Student: Here is the target, a DUF86 domain-containing protein from Bacteroidia: MFDTELALDTLSQIKDTLSMIMARTSHIHKVDDFYMNESGMILLDSVCMKLVAVGEAIKNLDKITNKELLLKYPAVNWKDIKGMRDIIVHHYFDIDASVILYSLQKEVPDLYSTICVMLRDLSR

And the starting minibinder: QSEEFSELLRAAFQKLIKFLRATDDDDDDDDDEEANEINNLFFQFANSPDGIAHIERFLERLSAILQ

In silico complex, binder last:
Amino acid sequence: MFDTELALDTLSQIKDTLSMIMARTSHIHKVDDFYMNESGMILLDSVCMKLVAVGEAIKNLDKITNKELLLKYPAVNWKDIKGMRDIIVHHYFDIDASVILYSLQKEVPDLYSTICVMLRDLSR
Amino acid sequence: QSEEFSELLRAAFQKLIKFLRATDDDDDDDDDEEANEINNLFFQFANSPDGIAHIERFLERLSAILQ
């Protein structure tokens, strides 16, 4: 029905990016952890960029799969994921790190798990 | 890591953000090829190891596309 190879490639990119985000932020538990030093502020920028990449890849995945795949995985609120990307893109210069922290704590782990399930399901 | 890495990362992100804001307002037209190139470049960068060489390559490619 849709290009499964392209969908698998896109899912793999999302998984790898989410894995890197989680690995690099395992020590971030509160907003102040981003602002303690320059390395934390660099990390915040890197996370923002990677979250935007994930959001763009999800939009592309939705297009590749004729908007049919994501609907099968309602454990993720796909509107909230798109909302996070929009917040970062349109508010980067005054970004609120609490928004990023919320995404790291509440959205990224569930998204990662769901992407892994999608990869497994489509790979059969 | 270094101050140079921090500056390059921020510059790369600012260019990408400006591009994404512009495409949010655009239709599918002559910019489709440019948008596809940017998206491909973006995924390559997002999945690359963090490092100055990767940032510099991203900036070079982005500048070539946006000229």

Where is the site?

Tutor: It is mostly helical, including target Arg24, Ile42, Asp45, Met49, Ala53, Glu56, Arg85, Val89 and His90, with Tyr92 and Phe93 in a loop. Every complex here is modelled, so structures and outcomes alike are predictions, not measurements. Swaps are always in the binder, and the residues they contact are the target's. Each candidate is compared with the parent, the best design so far.

Student: The start has no reliable pose to read contacts from. Is p.Ser2Glu/p.Gln14Leu/p.Phe43His likely to gain or lose affinity?

Tutor: Likely to gain, and it becomes the parent. Glu2 rests against target Ile42, Leu14 against Tyr92 and Phe93, and His43 against Gln13 and Ala57. Leucine suits aromatic neighbours, but no swap is isolated.

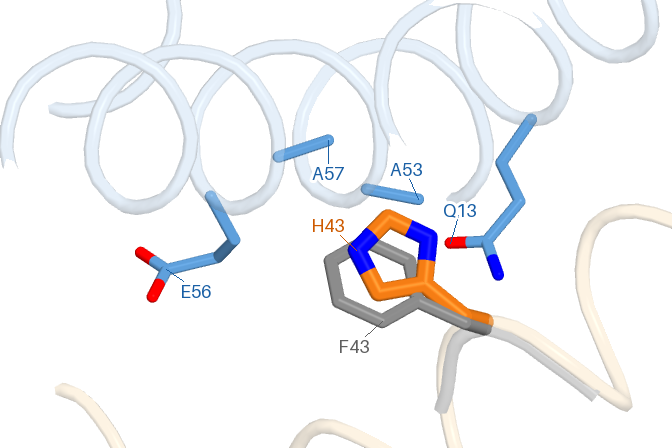
Position 43 in p.Phe43His with target Gln13, Ala53, Glu56 and Ala57, the old side chain gray, the new orange and the target's residues blue. In every panel, a dashed line is a polar contact in that particular model; the text counts only contacts that most of the models share.

Student: What does p.Ser6Gly/p.Phe13Leu/p.His43Phe do? Ser6 touches target Ile42; Phe13 touches Cys48, Met49, Val52, Ile88 and Tyr92; His43 touches Gln13 and Ala57.

Tutor: It raises predicted affinity and is kept. Gly6 only grazes Ile42, Leu13 meets Asp45, Met49 and Tyr92, and Phe43 keeps the same partners. Binder Glu2 gains a hydrogen bond to Ser39, and Arg10 reaches Asp45. Smaller side chains may let the first helix settle better.

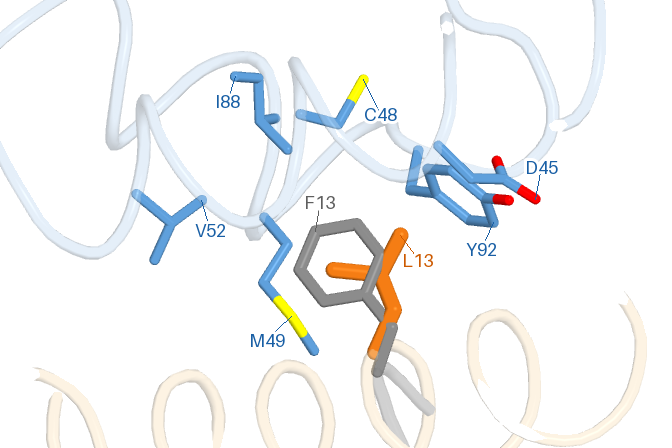
p.Phe13Leu with target Asp45, Met49, Val52 and Tyr92.

Student: Binder Ala53, in the third helix, has no lasting contact. Is p.Ala53Glu tolerated?

Tutor: Yes, with predicted affinity about unchanged, so the parent stays. Glutamate finds no partner either.

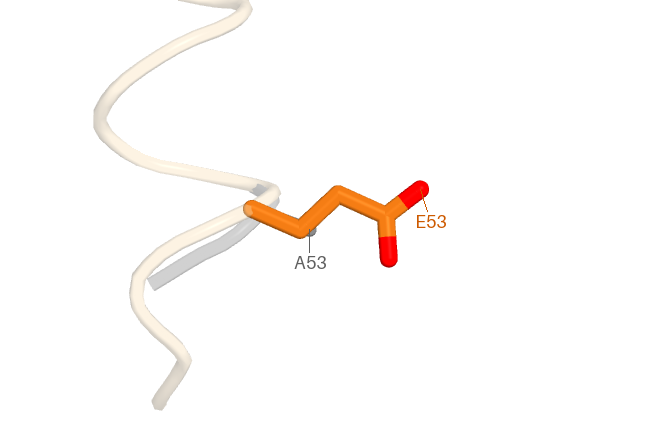
p.Ala53Glu, with no target residue close enough to draw.

Student: How would you describe p.Phe5Gln/p.Leu20Gln? Phe5 lies against target Ile42, Leu20 against Glu56 and Val89.

Tutor: Strongly negative, most likely. Gln5 loses Ile42, while Gln20 keeps its neighbours and hydrogen-bonds to Arg85. Binder Phe42 also loses Val52 and Ala53. The new bond probably cannot repay the lost hydrophobic packing.

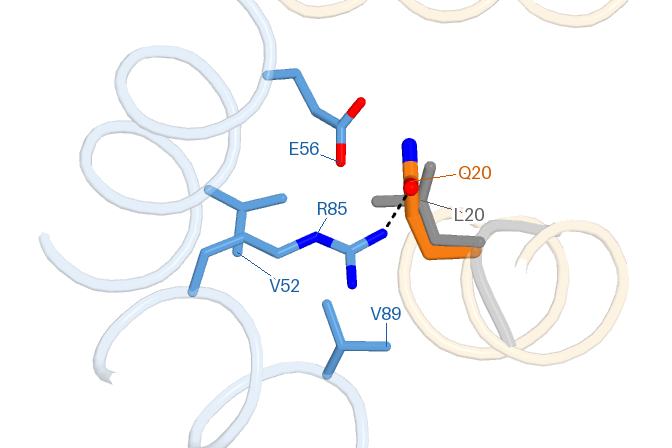
p.Leu20Gln with target Glu56, Arg85 and Val89.

Student: Asn47 hydrogen-bonds to target Thr17. Is p.Asn47Ala an improvement?

Tutor: No, it is predicted to be on par, and isn't kept. Ala47 merely brushes Met20. The bonding seems dispensable, perhaps because water can replace it.

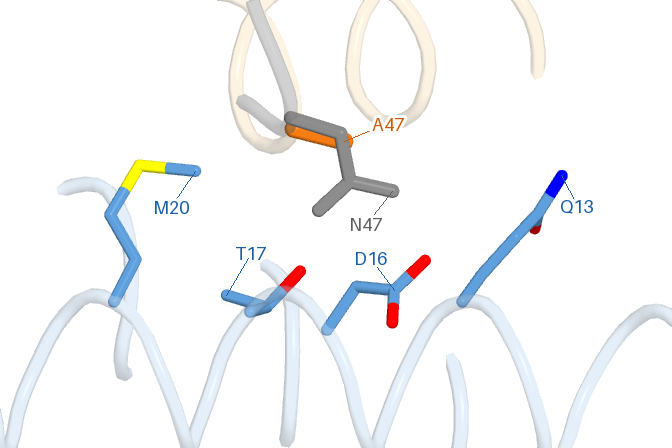
p.Asn47Ala with target Thr17 and Met20.

Student: Ala46 makes a backbone hydrogen bond to target Lys50. Would p.Ala46Val be a step backward?

Tutor: More like standing still in the model, so the parent remains. Valine packs against Lys50 and Ala53, apparently fitting without adding much.

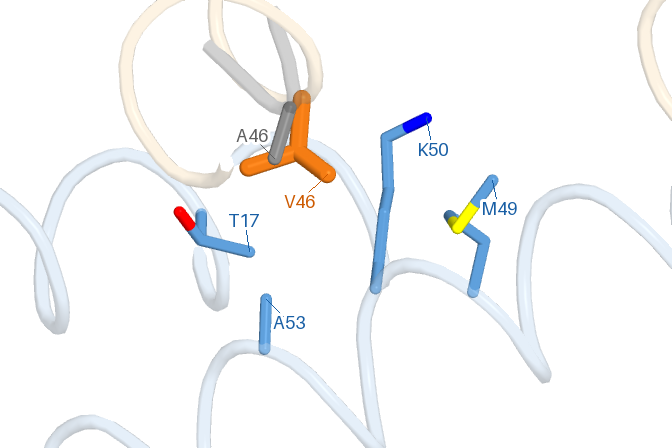
p.Ala46Val with target Lys50 and Ala53.

Student: Ile17 sits against target Val89 and Tyr92. Does p.Ile17Ala gain or lose affinity?

Tutor: It likely loses. Alanine reaches only Val89, and binder Arg21 and Asp24 lose contacts with His90. This hydrophobic patch seems to need a larger side chain.

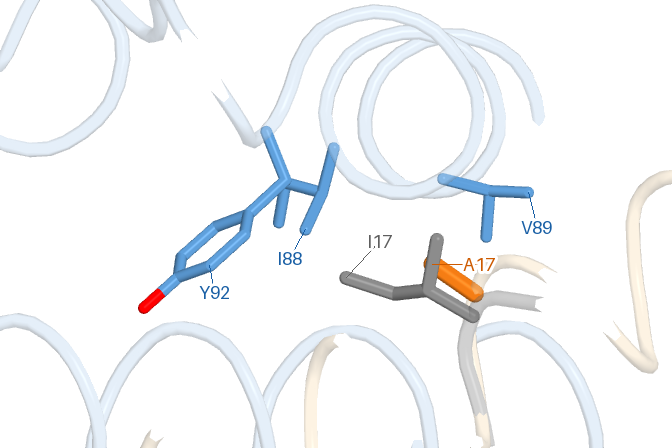
p.Ile17Ala with target Ile88, Val89 and Tyr92.

Student: Asn36 just grazes target Asn60. Tell me what p.Asn36His does.

Tutor: It leaves predicted affinity about unchanged and is set aside. Histidine makes no lasting contact, suggesting a peripheral position.

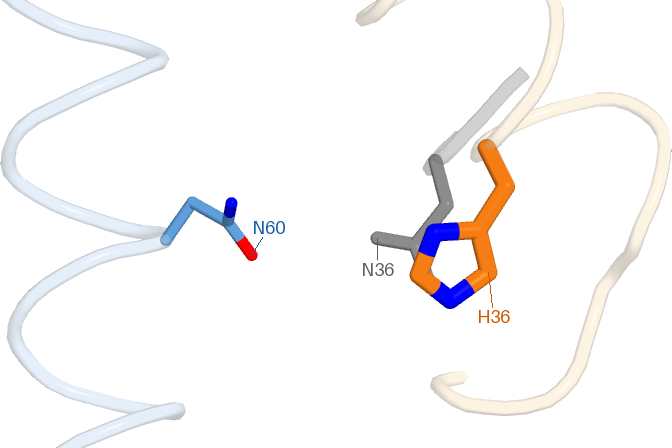
p.Asn36His with target Asn60.

Student: Is p.Glu2Asp/p.Asp50Gln tolerated? Glu2 bonds to target Ser39 and touches Ile42; Asp50 brushes Arg24.

Tutor: No, predicted affinity drops. The shorter Asp2 loses Ser39, Gln50 only skims Arg24 and Lys50, and binder Arg10 loses packing. Removing negative charge near those basic residues may hurt, though either swap could be responsible.

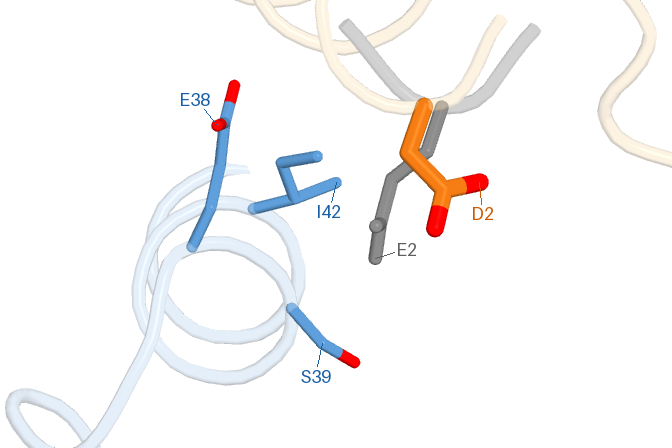
p.Glu2Asp with target Glu38, Ser39 and Ile42.

Student: What is the impact of p.Glu2Phe/p.Leu20Ile/p.Phe43Met? Glu2 touches target Ser39 and Ile42, Leu20 Glu56 and Val89, and Phe43 Gln13 and Ala57.

Tutor: Negligible, most likely, so the parent stands. Phe2 loses Ser39, Ile20 keeps its partners, and Met43 adds Ala53. Positions 20 and 43 seem to accept other hydrophobic residues, and the Ser39 bond looks inessential.

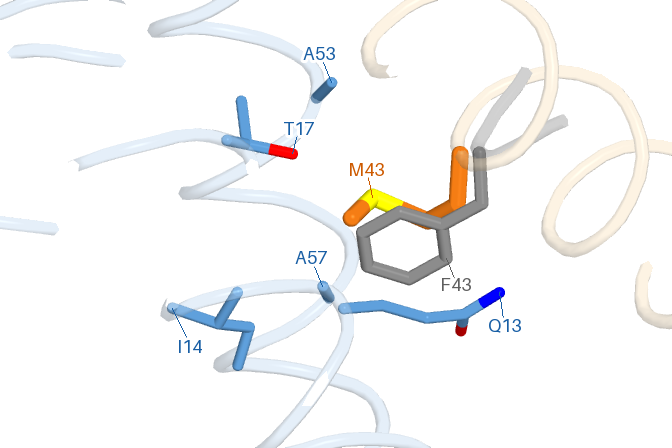
p.Phe43Met with target Gln13, Ala53 and Ala57.

Student: Is p.Ile17Leu/p.Ala46Val an improvement? Ile17 still contacts target Val89 and Tyr92, and Ala46 bonds to Lys50.

Tutor: Yes, a predicted improvement, and both swaps carry forward. Leu17 keeps those partners, while Val46 meets Lys50 and Ala53. Valine alone was neutral, which points to leucine's shape, by itself or together with valine.

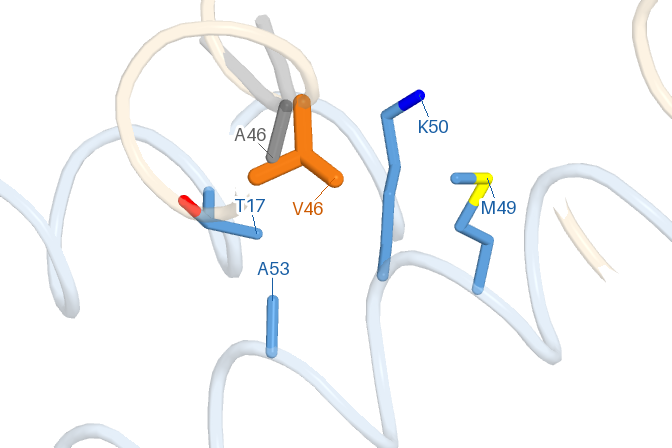
p.Ala46Val with target Lys50 and Ala53.

Student: Asn39 hardly reaches target Glu56. Would p.Asn39Met be a step backward?

Tutor: No, a predicted step forward, and the new parent. Methionine packs against Glu56, probably because its long, flexible chain can lie along the glutamate's nonpolar stem.

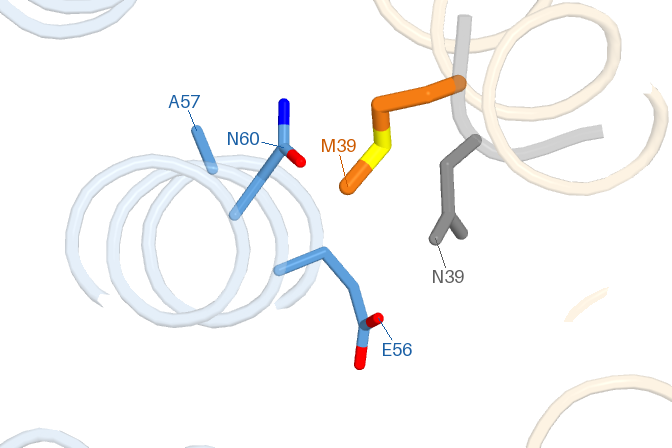
p.Asn39Met with target Glu56, Ala57 and Asn60.

Student: Assess p.Glu2Met/p.Leu20Arg/p.Met39Phe. Glu2 contacts target Ser39 and Ile42, Leu20 Glu56 and Val89, and Met39 Glu56.

Tutor: It likely loses a lot of affinity. Met2 keeps only Ile42, and Phe39 adds Ala57 and Asn60. Arg20 forms a salt bridge with Glu56 but sits near positive Lys59 and Arg85. Repulsion is plausible, though the swaps aren't separated.

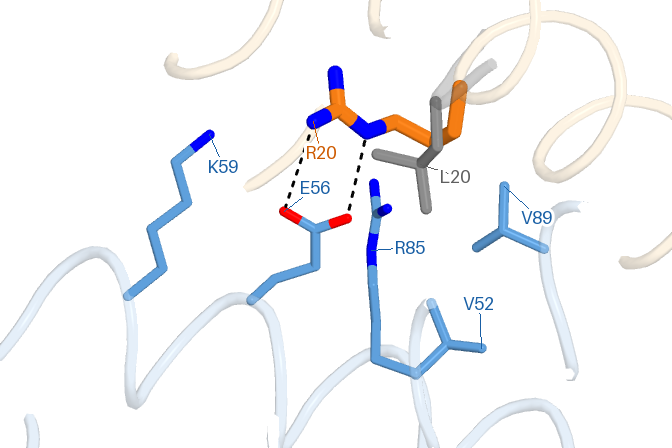
p.Leu20Arg with target Glu56, Lys59, Arg85 and Val89.

Student: Asp24 salt-bridges target Arg85 and both touches and hydrogen-bonds His90, though negative Asp86 is close. What does p.Asp24Gln do?

Tutor: It lowers predicted affinity. Neutral glutamine holds none of those contacts, suggesting that aspartate's attractions outweigh the repulsion.

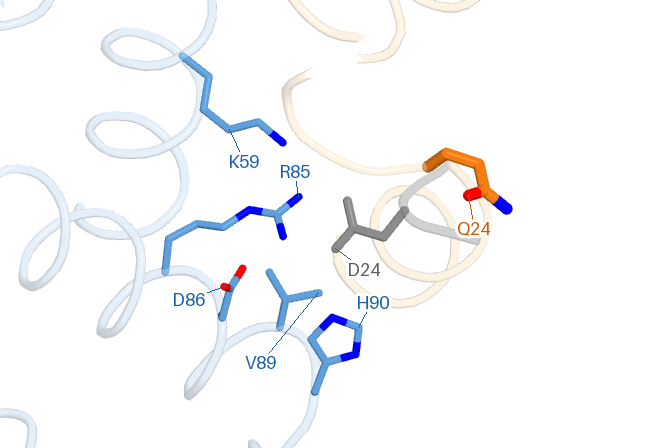
p.Asp24Gln with target Arg85, Asp86 and His90.

Student: Is p.Leu9Ile/p.Asp24Glu tolerated? Leu9 lies against target Asp45, Ser46 and Met49, and Asp24 holds Arg85 and His90.

Tutor: No, predicted affinity falls sharply. Ile9 retains only Asp45. Glu24 keeps the salt bridge and hydrogen bond but no longer packs against His90, and binder Phe42 and Val46 lose contacts. Chemistry is conserved, so shape probably matters at one or both positions.

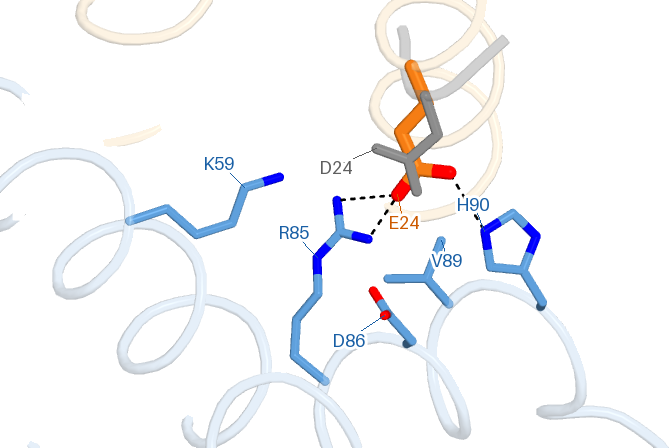
p.Asp24Glu with target Arg85, Asp86 and His90.

Student: Neither Ala11 nor the loop's Asp32 has a lasting contact. How would you describe p.Ala11Glu/p.Asp32Ser?

Tutor: Positive, most likely, and both are kept. Neither new residue engages the target, so the contacts don't explain the gain.

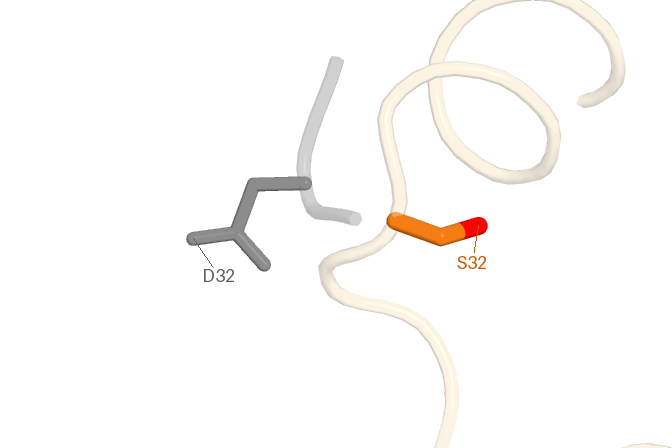
p.Asp32Ser, with the old binder laid onto the new pose and no target residue close enough to draw.

Student: Leu20 now touches target Val89, and Asp31 brushes Lys63. Is p.Leu20Asn/p.Asp31Asn an improvement?

Tutor: No, a large predicted step backward, leaving no reliable pose. Every polar replacement for Leu20 accompanies a steep loss, whereas isoleucine is tolerated. That suggests a need for hydrophobicity, although each comes with other swaps.

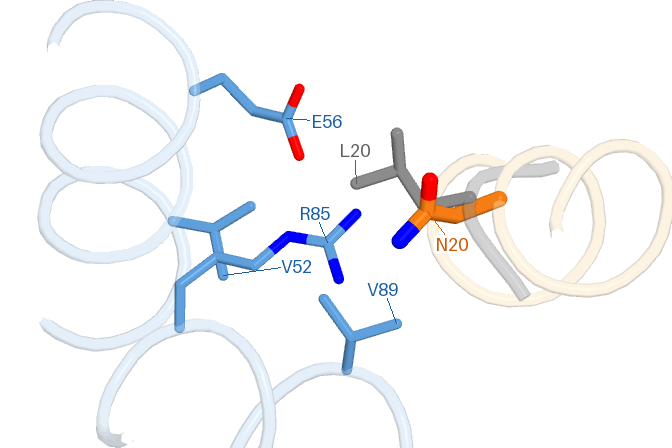
p.Leu20Asn, laid onto the parent's pose, with target Val52, Glu56, Arg85 and Val89.

Student: Arg10 salt-bridges target Asp45 and hydrogen-bonds Tyr92, and Phe45 touches Met49. Would p.Arg10Met/p.Phe45Met be a step backward?

Tutor: Yes, predicted binding worsens. Met10 only packs against Tyr92, while Met45 keeps Met49. Losing arginine's polar bonds is the likelier cause, though it isn't isolated.

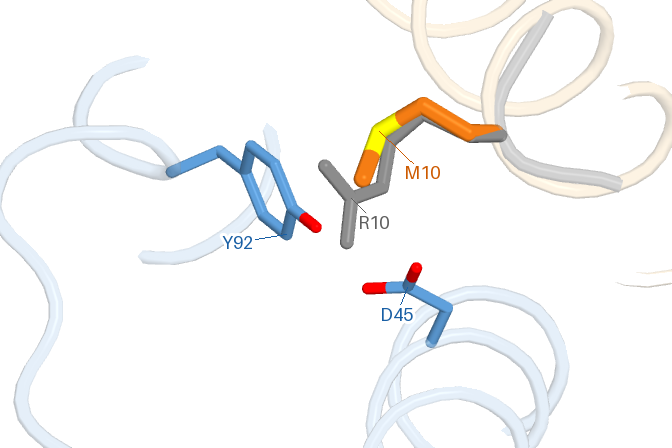
p.Arg10Met with target Asp45 and Tyr92.

Student: Pro49, in a loop, makes no lasting contact. Does p.Pro49Gly gain or lose affinity?

Tutor: It likely gains, and is kept. The Gly49 backbone hydrogen-bonds to target Arg24, and binder Asp50 gains a bond to Ser46 and a salt bridge with Lys50, although Val46 and Asn47 lose hydrogen bonds. Glycine's flexibility probably lets the loop reposition.

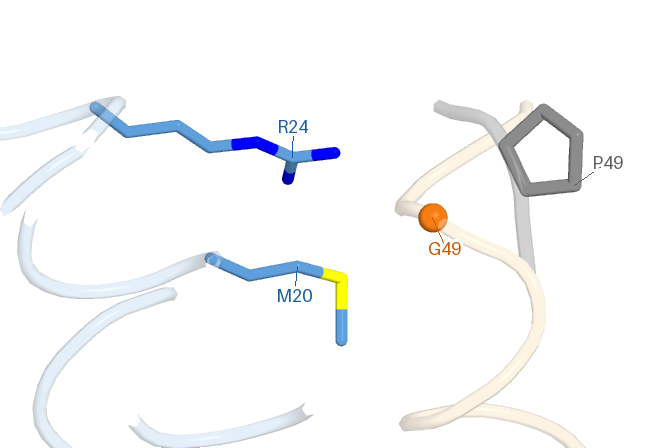
p.Pro49Gly with target Met20 and Arg24.

Student: Which design is best overall?

Tutor: That candidate, predicted to bind far better than the start and with a confidently modelled interface: QEEEFGELLREALLKLLKFLRATDDDDDDDDSEEANEIMNLFFQFVNSGDGIAHIERFLERLSAILQ

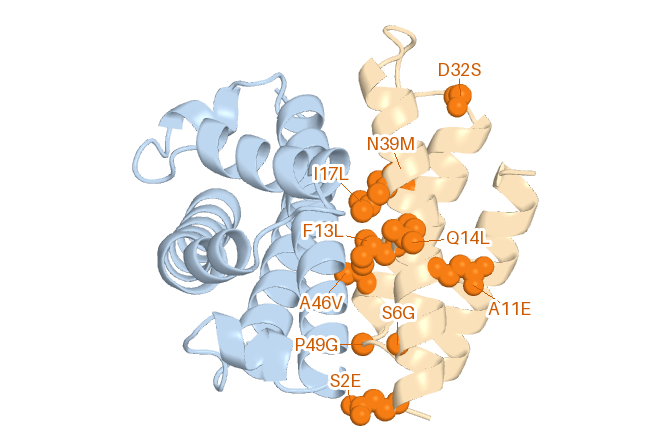
The whole final complex, with the target pale blue, the binder pale orange and side chains that differ from the start as orange spheres.

Student: So what does this target want?

Tutor: The predictions favor a hydrophobic face on the first helix: Phe5 against target Ile42, Leu9 and Leu13 against Met49, and Leu14, Leu17 and Leu20 across Val89, Tyr92 and Phe93. The second helix adds Met39 against target Glu56, and Phe42, Phe43, Phe45 and Val46 around Met49, Ala53 and Ala57.

They also favor matched charges: binder Arg10 for target Asp45, Asp24 for Arg85 and His90, and Asp50, beside a flexible Gly49, for Arg24 and Lys50.

They argue against shrinking position 17 or neutralizing position 24. Less certainly, because those swaps come in groups, they argue against polar residues at 5 or 20, branching at 9, lengthening 24 and removing the charge at 10.